# Editing a minibinder against an archaeal RelE/ParE toxin

The binder covers a target helix that runs from small and hydrophobic side chains to a cluster of glutamates, along with the strands beside it. This surface belongs to an archaeal RelE/ParE family toxin from a type II toxin-antitoxin system.

Target sequence: MELVFAEHAQKELADLPPSTQALFLAHLEKIEERPQKKHMRHGIPCHVEKVTRQARIIYNTNGDRVIILHCFATHKEYEKWYNSYR

Starting minibinder, 93 residues: SEAQRRFYAEQAAALRPVLERKRARLRREGRSVRGVERRMSLQERVANGEISERTFFPAYIEAIVEAALESPSGAGPGSPFYRWLLESGLRAQ

Here is the predicted structure of the unmutated complex.
């Protein structure tokens, strides 16, 4: 699997606080190695990786790629995206 | 701080087997290990205090991005990744 970022997701990751960035990097390595099989509920065609109680990575897979779609620092940011997607 | 260095030392230790497995896989596939080895070096250096968090994070992301661009299924205009990027941008609005 290859790990790639949408341009927006790369910026979101770069804007995170340093300690949060470090936790995100660890989870990025893990999902690149073993991505989740199960999509999010309500037919959303993405996976969610919980980094902390608040922080989330949204991603999907396409062939040999794990595509990072969002890096949310807070659950509030995640909920805004989730609600706007539906 | 001491707590921050301890955190990075624990993270480096936890990620070392993950990165070593990736390196072994890339070697079996006959592919470049430069990106993985750079990530391993950066993890060790931040854990040892040789580089700061401010230096570590951008360099680590750069190593990930460079490895993806070196992939045979890299981000060309006709690739599935490019198509996915366009679709993600539409949803990100």
């Amino acid at each position: 699997m290859e790990l790639v970022f949408a341009e927006h997701a790369q910026k979101e990751l770069a804007d995170l606080p340093p300690s949060t960035q470090a936790l995100f990097l660890a989870h990025l390595e893990k999902i690149e190695e073993r991505p989740q099989k199960k999509h999010m509920r309500h037919g959303i065609p993405c996976h969610v990786e919980k980094v902390t109680r608040q922080a989330r990575i949204i991603y999907n897979t396409n062939g040999d790629r794990v595509i990072i779609l969002h890096c949310f620092a807070t659950h509030k940011e995640y909920e805004k995206w989730y609600n706007s997607y539906r | 701080s001491e707590a921050q260095r301890r955190f990075y030392a624990e993270q480096a230790a936890a990620l070392r087997p993950v990165l070593e497995r990736k390196r072994a896989r890339l070697r079996r596939e006959g592919r470049s290990v430069r990106g993985v080895e750079r990530r391993m070096s950066l993890q060790e250096r931040v854990a040892n205090g040789e580089i700061s968090e401010r230096t570590f994070f951008p360099a680590y992301i750069e190593a990930i991005v460079e490895a993806a661009l070196e992939s045979p299924s890299g981000a060309g205009p006709g690739s599935p990744f490019y198509r996915w990027l366009l679709e993600s941008g539409l949803r990100a609005q």

Structures and binding changes alike are computed, not measured, and reflect how a model predicts and rates each interface. Each candidate is compared with the parent, the best design so far.

## 1. A59G

Q: Binder A59, in helix 3, makes no consistent contact with the target. Is the A59G candidate a weaker or stronger partner?

A: Neither, the prediction suggests, so the parent stays. Glycine makes no consistent contact either.

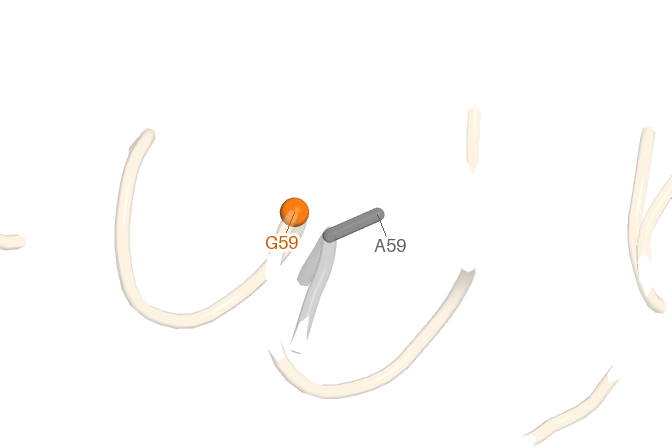
A59G, with the old side chain gray and the new orange; target residues, blue in other close-ups, are too distant to draw. Each close-up shows one of several predicted models, with close polar atoms joined by dashes; the text goes by what most predictions agree on, which may be fewer bonds.

## 2. S73R

Q: The backbone of binder loop residue S73 hydrogen-bonds to target R65. What happens to affinity with S73R?

A: Predicted affinity holds steady, and the parent is kept. This candidate cannot be placed reliably on the target, so the tie is weak evidence that arginine fits here.

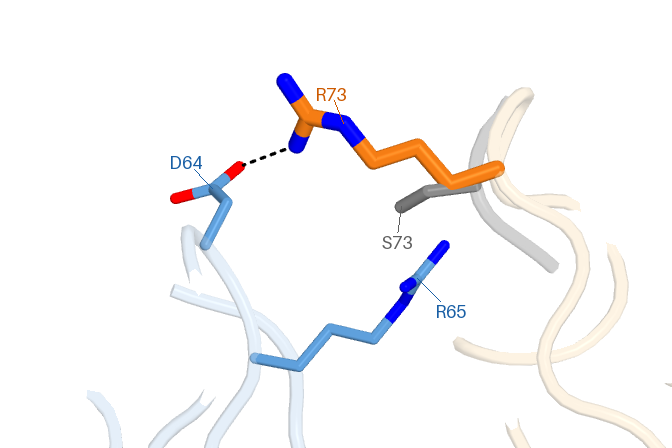
S73R beside target D64 and R65.

## 3. L19F

Q: Binder L19, in helix 1, only grazes target E29. How does L19F affect the bound state?

A: The modelled bound state is stabilised, and L19F is carried forward. The ring rests against E29, probably reaching the carbon stem of that side chain better than leucine does.

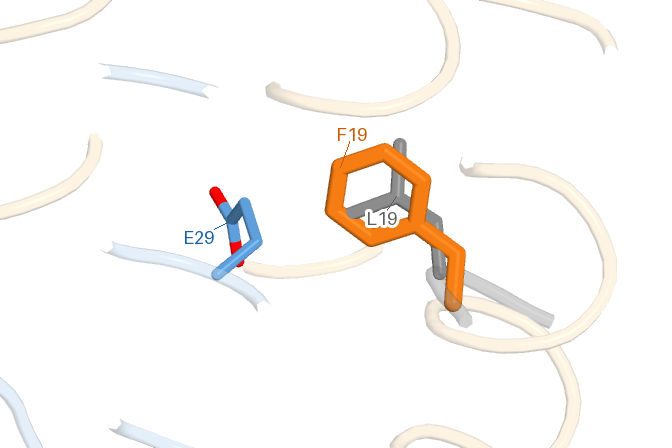
L19F beside target E29.

## 4. W84F

Q: In the parent, binder W84 in helix 4 lies against target P45. Is the W84F candidate a weaker or stronger partner?

A: Stronger, by prediction, and it becomes the parent. F84 has no lasting target contact, but binder S88 gains a backbone hydrogen bond to target Y85. The smaller ring may let this region settle differently.

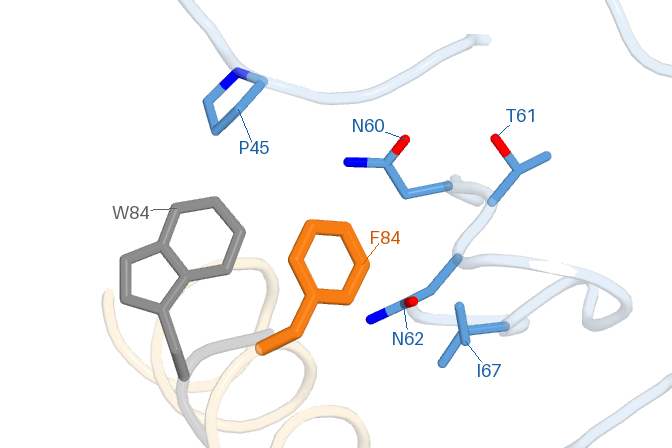
W84F with target P45, N60, T61, N62 and I67.

## 5. F57V

Q: Binder F57, in helix 3, touches target P18, Q21, A22 and L25. What happens to affinity with F57V?

A: Computed affinity is about level, so the parent stays. Valine keeps only P18, and the binder shifts. Binder F7 and Q11 leave target A22, while binder R21 meets target E33 and R34, and binder F81 meets target F5. These gains may offset the losses.

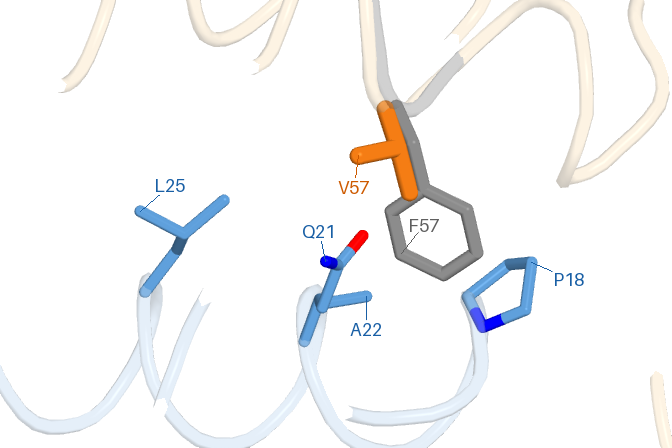
F57V with target P18, Q21, A22 and L25, the old binder overlaid on the new pose.

## 6. A67S

Q: Binder A67, in helix 3, just brushes target E2. How would you characterise the impact of A67S on the bound state?

A: The predicted bound state is destabilised, and the edit is dropped. Serine brushes E2 just as lightly, so the contacts do not explain the loss. Its lower preference for helices could contribute.

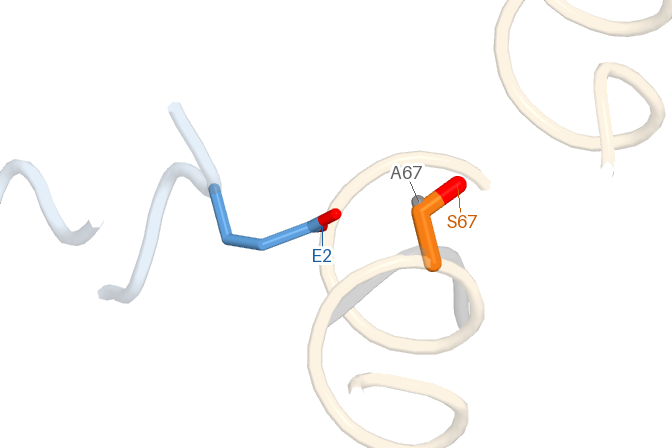
A67S beside target E2.

## 7. F57Q

Q: The parent still has F57 against target P18, Q21, A22 and L25. Is the F57Q candidate a weaker or stronger partner?

A: Far weaker, the model predicts, and F57 stays. No dependable bound arrangement emerges. Since valine is tolerated, this largely nonpolar patch seems to need a hydrophobic partner more than a ring as such.

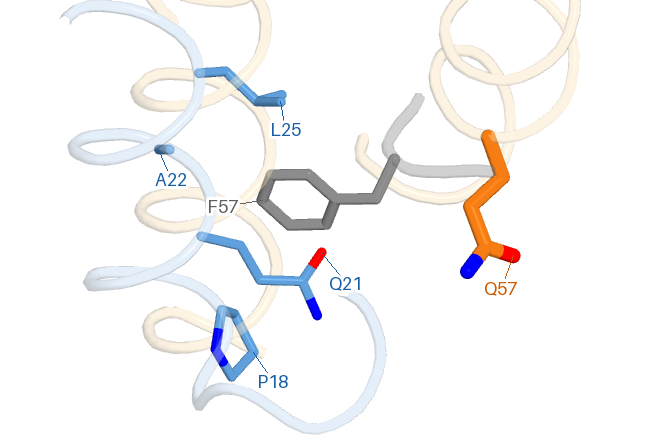
F57Q overlaid on the parent's pose, with target P18, Q21, A22 and L25.

## 8. P80S

Q: Binder P80, in helix 4, has no regular partner on the target. What happens to affinity when P80S is introduced?

A: Affinity is expected to hold steady, and the parent remains. Serine also finds no partner, and proline's rigidity appears dispensable here.

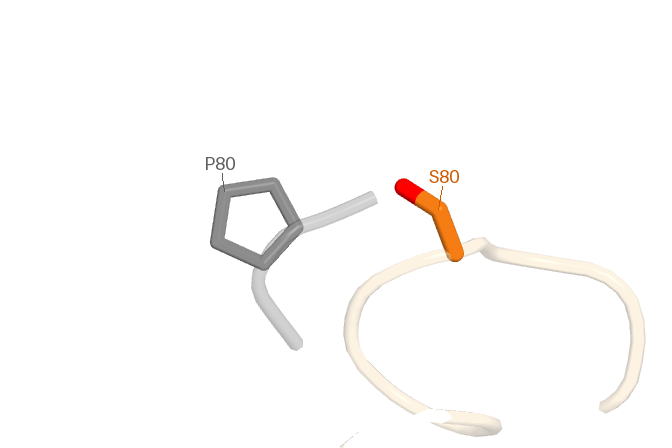
P80S, the old binder overlaid on the new pose, with no target residue near enough to draw.

## 9. V18I

Q: Binder V18, in helix 1, leans on target E33. What does V18I do to the bound state?

A: It stabilises the computed complex, giving a new parent. Isoleucine touches the same glutamate, and its extra carbon may cover the nonpolar part of E33 more fully.

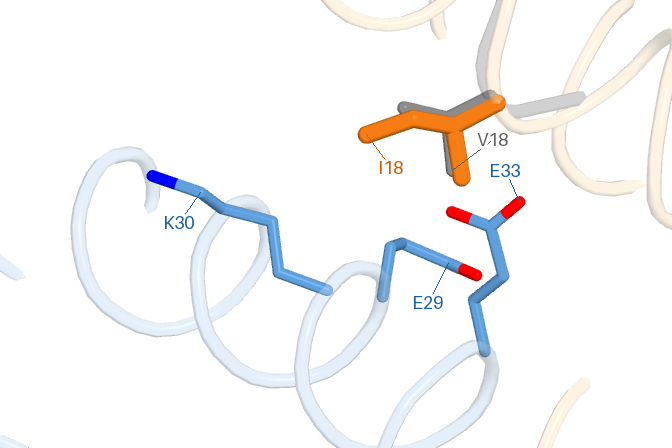
V18I with target E29, K30 and E33.

## 10. P77A

Q: Binder P77 sits in a loop without a persistent target contact. Is the P77A candidate a weaker or stronger partner?

A: Apparently neither, as modelled, so the edit is set aside. Alanine adds no contact of its own. Binder S73 gains a hydrogen bond to target R65 while binder G89 loses a backbone one to target H70, perhaps an even trade.

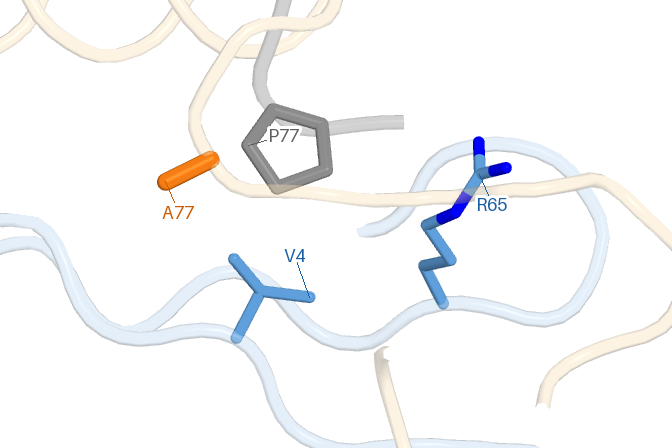
P77A with target V4 and R65.

## 11. Q11L

Q: Binder Q11, in helix 1, touches target A22 and A26 and hydrogen-bonds to the backbone of A22. What happens to affinity with Q11L?

A: Predicted affinity falls, and Q11 is retained. Leucine touches both alanines but cannot make the hydrogen bond, a plausible cause of the loss. Packing also rearranges elsewhere: among other changes, binder F57 trades target L13 and A14 for P18, and binder I61 leaves target F5.

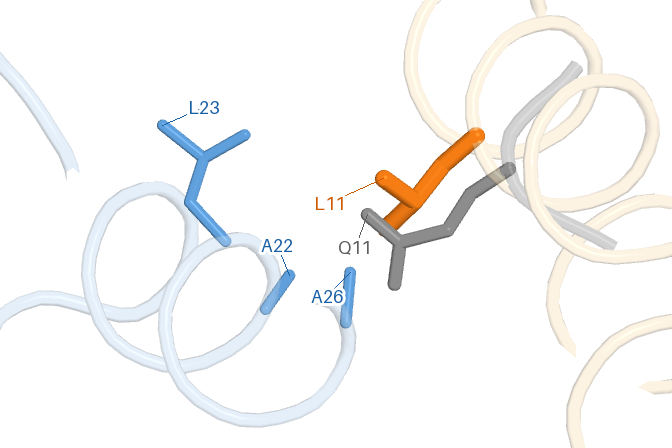
Q11L with target A22, L23 and A26.

## 12. F81Y

Q: Binder F81, in helix 4, rests on target N62. How would you characterise the impact of F81Y on the bound state?

A: The modelled bound state is essentially unaltered, and the parent stands. Tyrosine keeps the N62 contact, and its hydroxyl gains no hydrogen bond to the target.

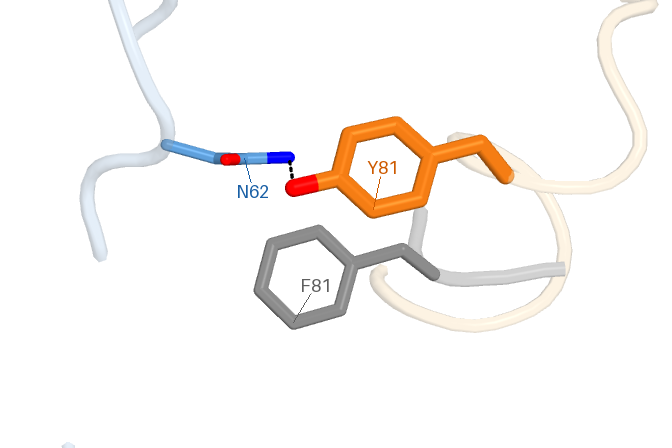
F81Y beside target N62.

## 13. L15K

Q: Binder L15, in helix 1, sits against target A26 and E29. Is the L15K candidate a weaker or stronger partner?

A: Much weaker, by prediction, so L15 stays. The model finds no convincing placement for the candidate. Although E29 offers an opposite charge, burying lysine against A26 probably costs more than a salt bridge could repay.

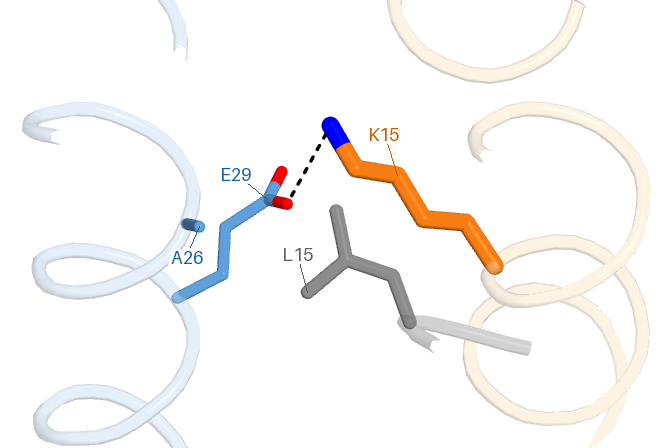
L15K with target A26 and E29.

## 14. I18S

Q: Binder I18, inherited from candidate 9, lies against target E33. What happens to affinity when I18S is introduced?

A: Computed affinity falls, and isoleucine is kept. Serine does hydrogen-bond to E33, but that seems a poor exchange for packing. Isoleucine's advantage over both valine and serine suggests that nonpolar bulk matters here.

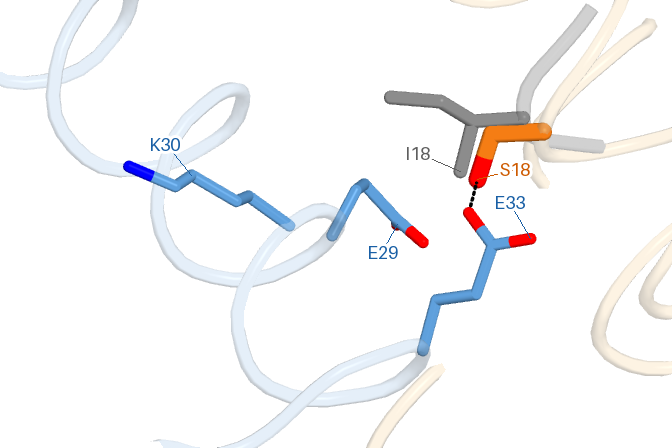
I18S with target E29, K30 and E33.

## 15. Q43W

Q: Binder Q43, in helix 2, makes no consistent contact with the target. How does Q43W affect the bound state?

A: The predicted bound state is stabilised, and this candidate becomes the parent. Tryptophan reaches target A22, L25 and A26, and binder F7 picks up target S19. Binder Q11 loses its packing on both alanines and its hydrogen bond, so the broad ring apparently more than replaces what glutamine supplies there.

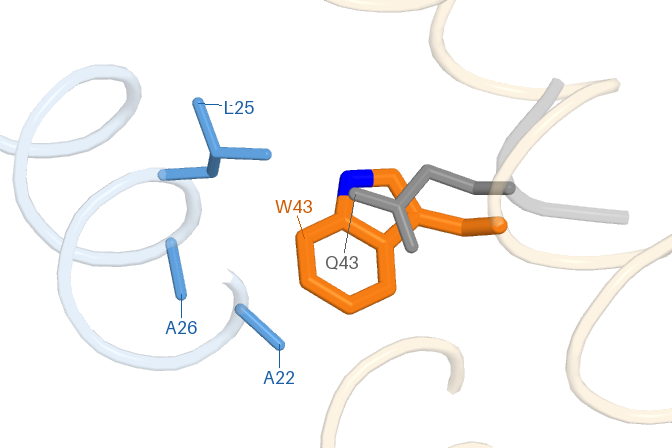
Q43W with target A22, L25 and A26.

## 16. A92L

Q: Binder A92, in helix 4, hydrogen-bonds through its backbone to target W81. Is the A92L candidate a weaker or stronger partner?

A: Neither, as computed, so the parent stays. Leucine holds no lasting contact. Binder R31 gains a salt bridge to target D64, which may compensate as binder A75 and Y82 leave target R65 and V4, respectively.

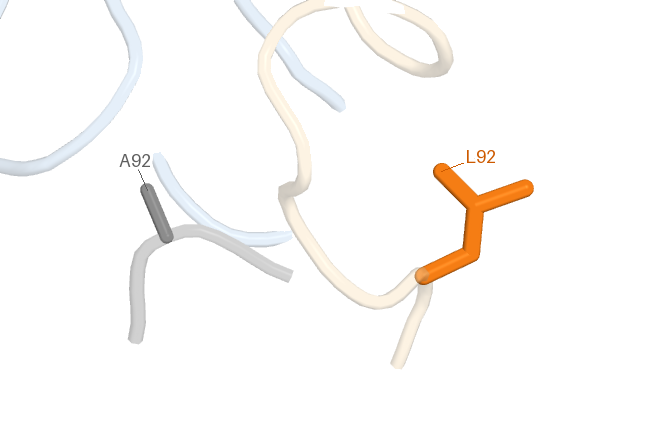
A92L, the old binder overlaid on the new pose, with no target residue near enough to draw.

## The resulting design

The best design is candidate 15, which carries V18I, L19F, Q43W and W84F. It is predicted to be a far better partner than the starting binder, and its interface is modelled with confidence.

Final sequence: SEAQRRFYAEQAAALRPIFERKRARLRREGRSVRGVERRMSLWERVANGEISERTFFPAYIEAIVEAALESPSGAGPGSPFYRFLLESGLRAQ

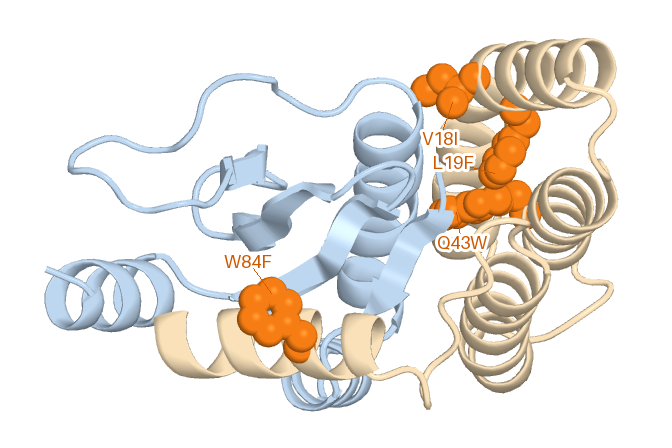
The final complex, with the target pale blue, the binder pale orange and side chains that differ from the start as orange spheres.

## What this target wants

The predictions favor hydrophobic cover along the target helix, especially over A22, L25 and A26. Binder F7, L15, W43, F56 and F57 supply much of it, with a large aromatic suiting position 43. On the neighbouring strands, binder I61, I64 and L85 cover target L3, F5 and I67 between them.

At the helix's acidic end, they favor charge pairing combined with nonpolar packing. Binder R21, K22 and R39 form salt bridges with the cluster of target E29, E32 and E33, and binder Y60 hydrogen-bonds to E29. Bulky hydrophobic residues at binder positions 18 and 19 lie against E33 and E29.

The predictions argue most strongly against lysine at binder position 15 and glutamine at 57. They also disfavor serine at 18 or 67, prefer phenylalanine to tryptophan at 84, and disfavor leucine at 11, at least while Q11 bonds to the target backbone. Edits at positions 59, 77 and 80, which lack a consistent target contact before and after, change little.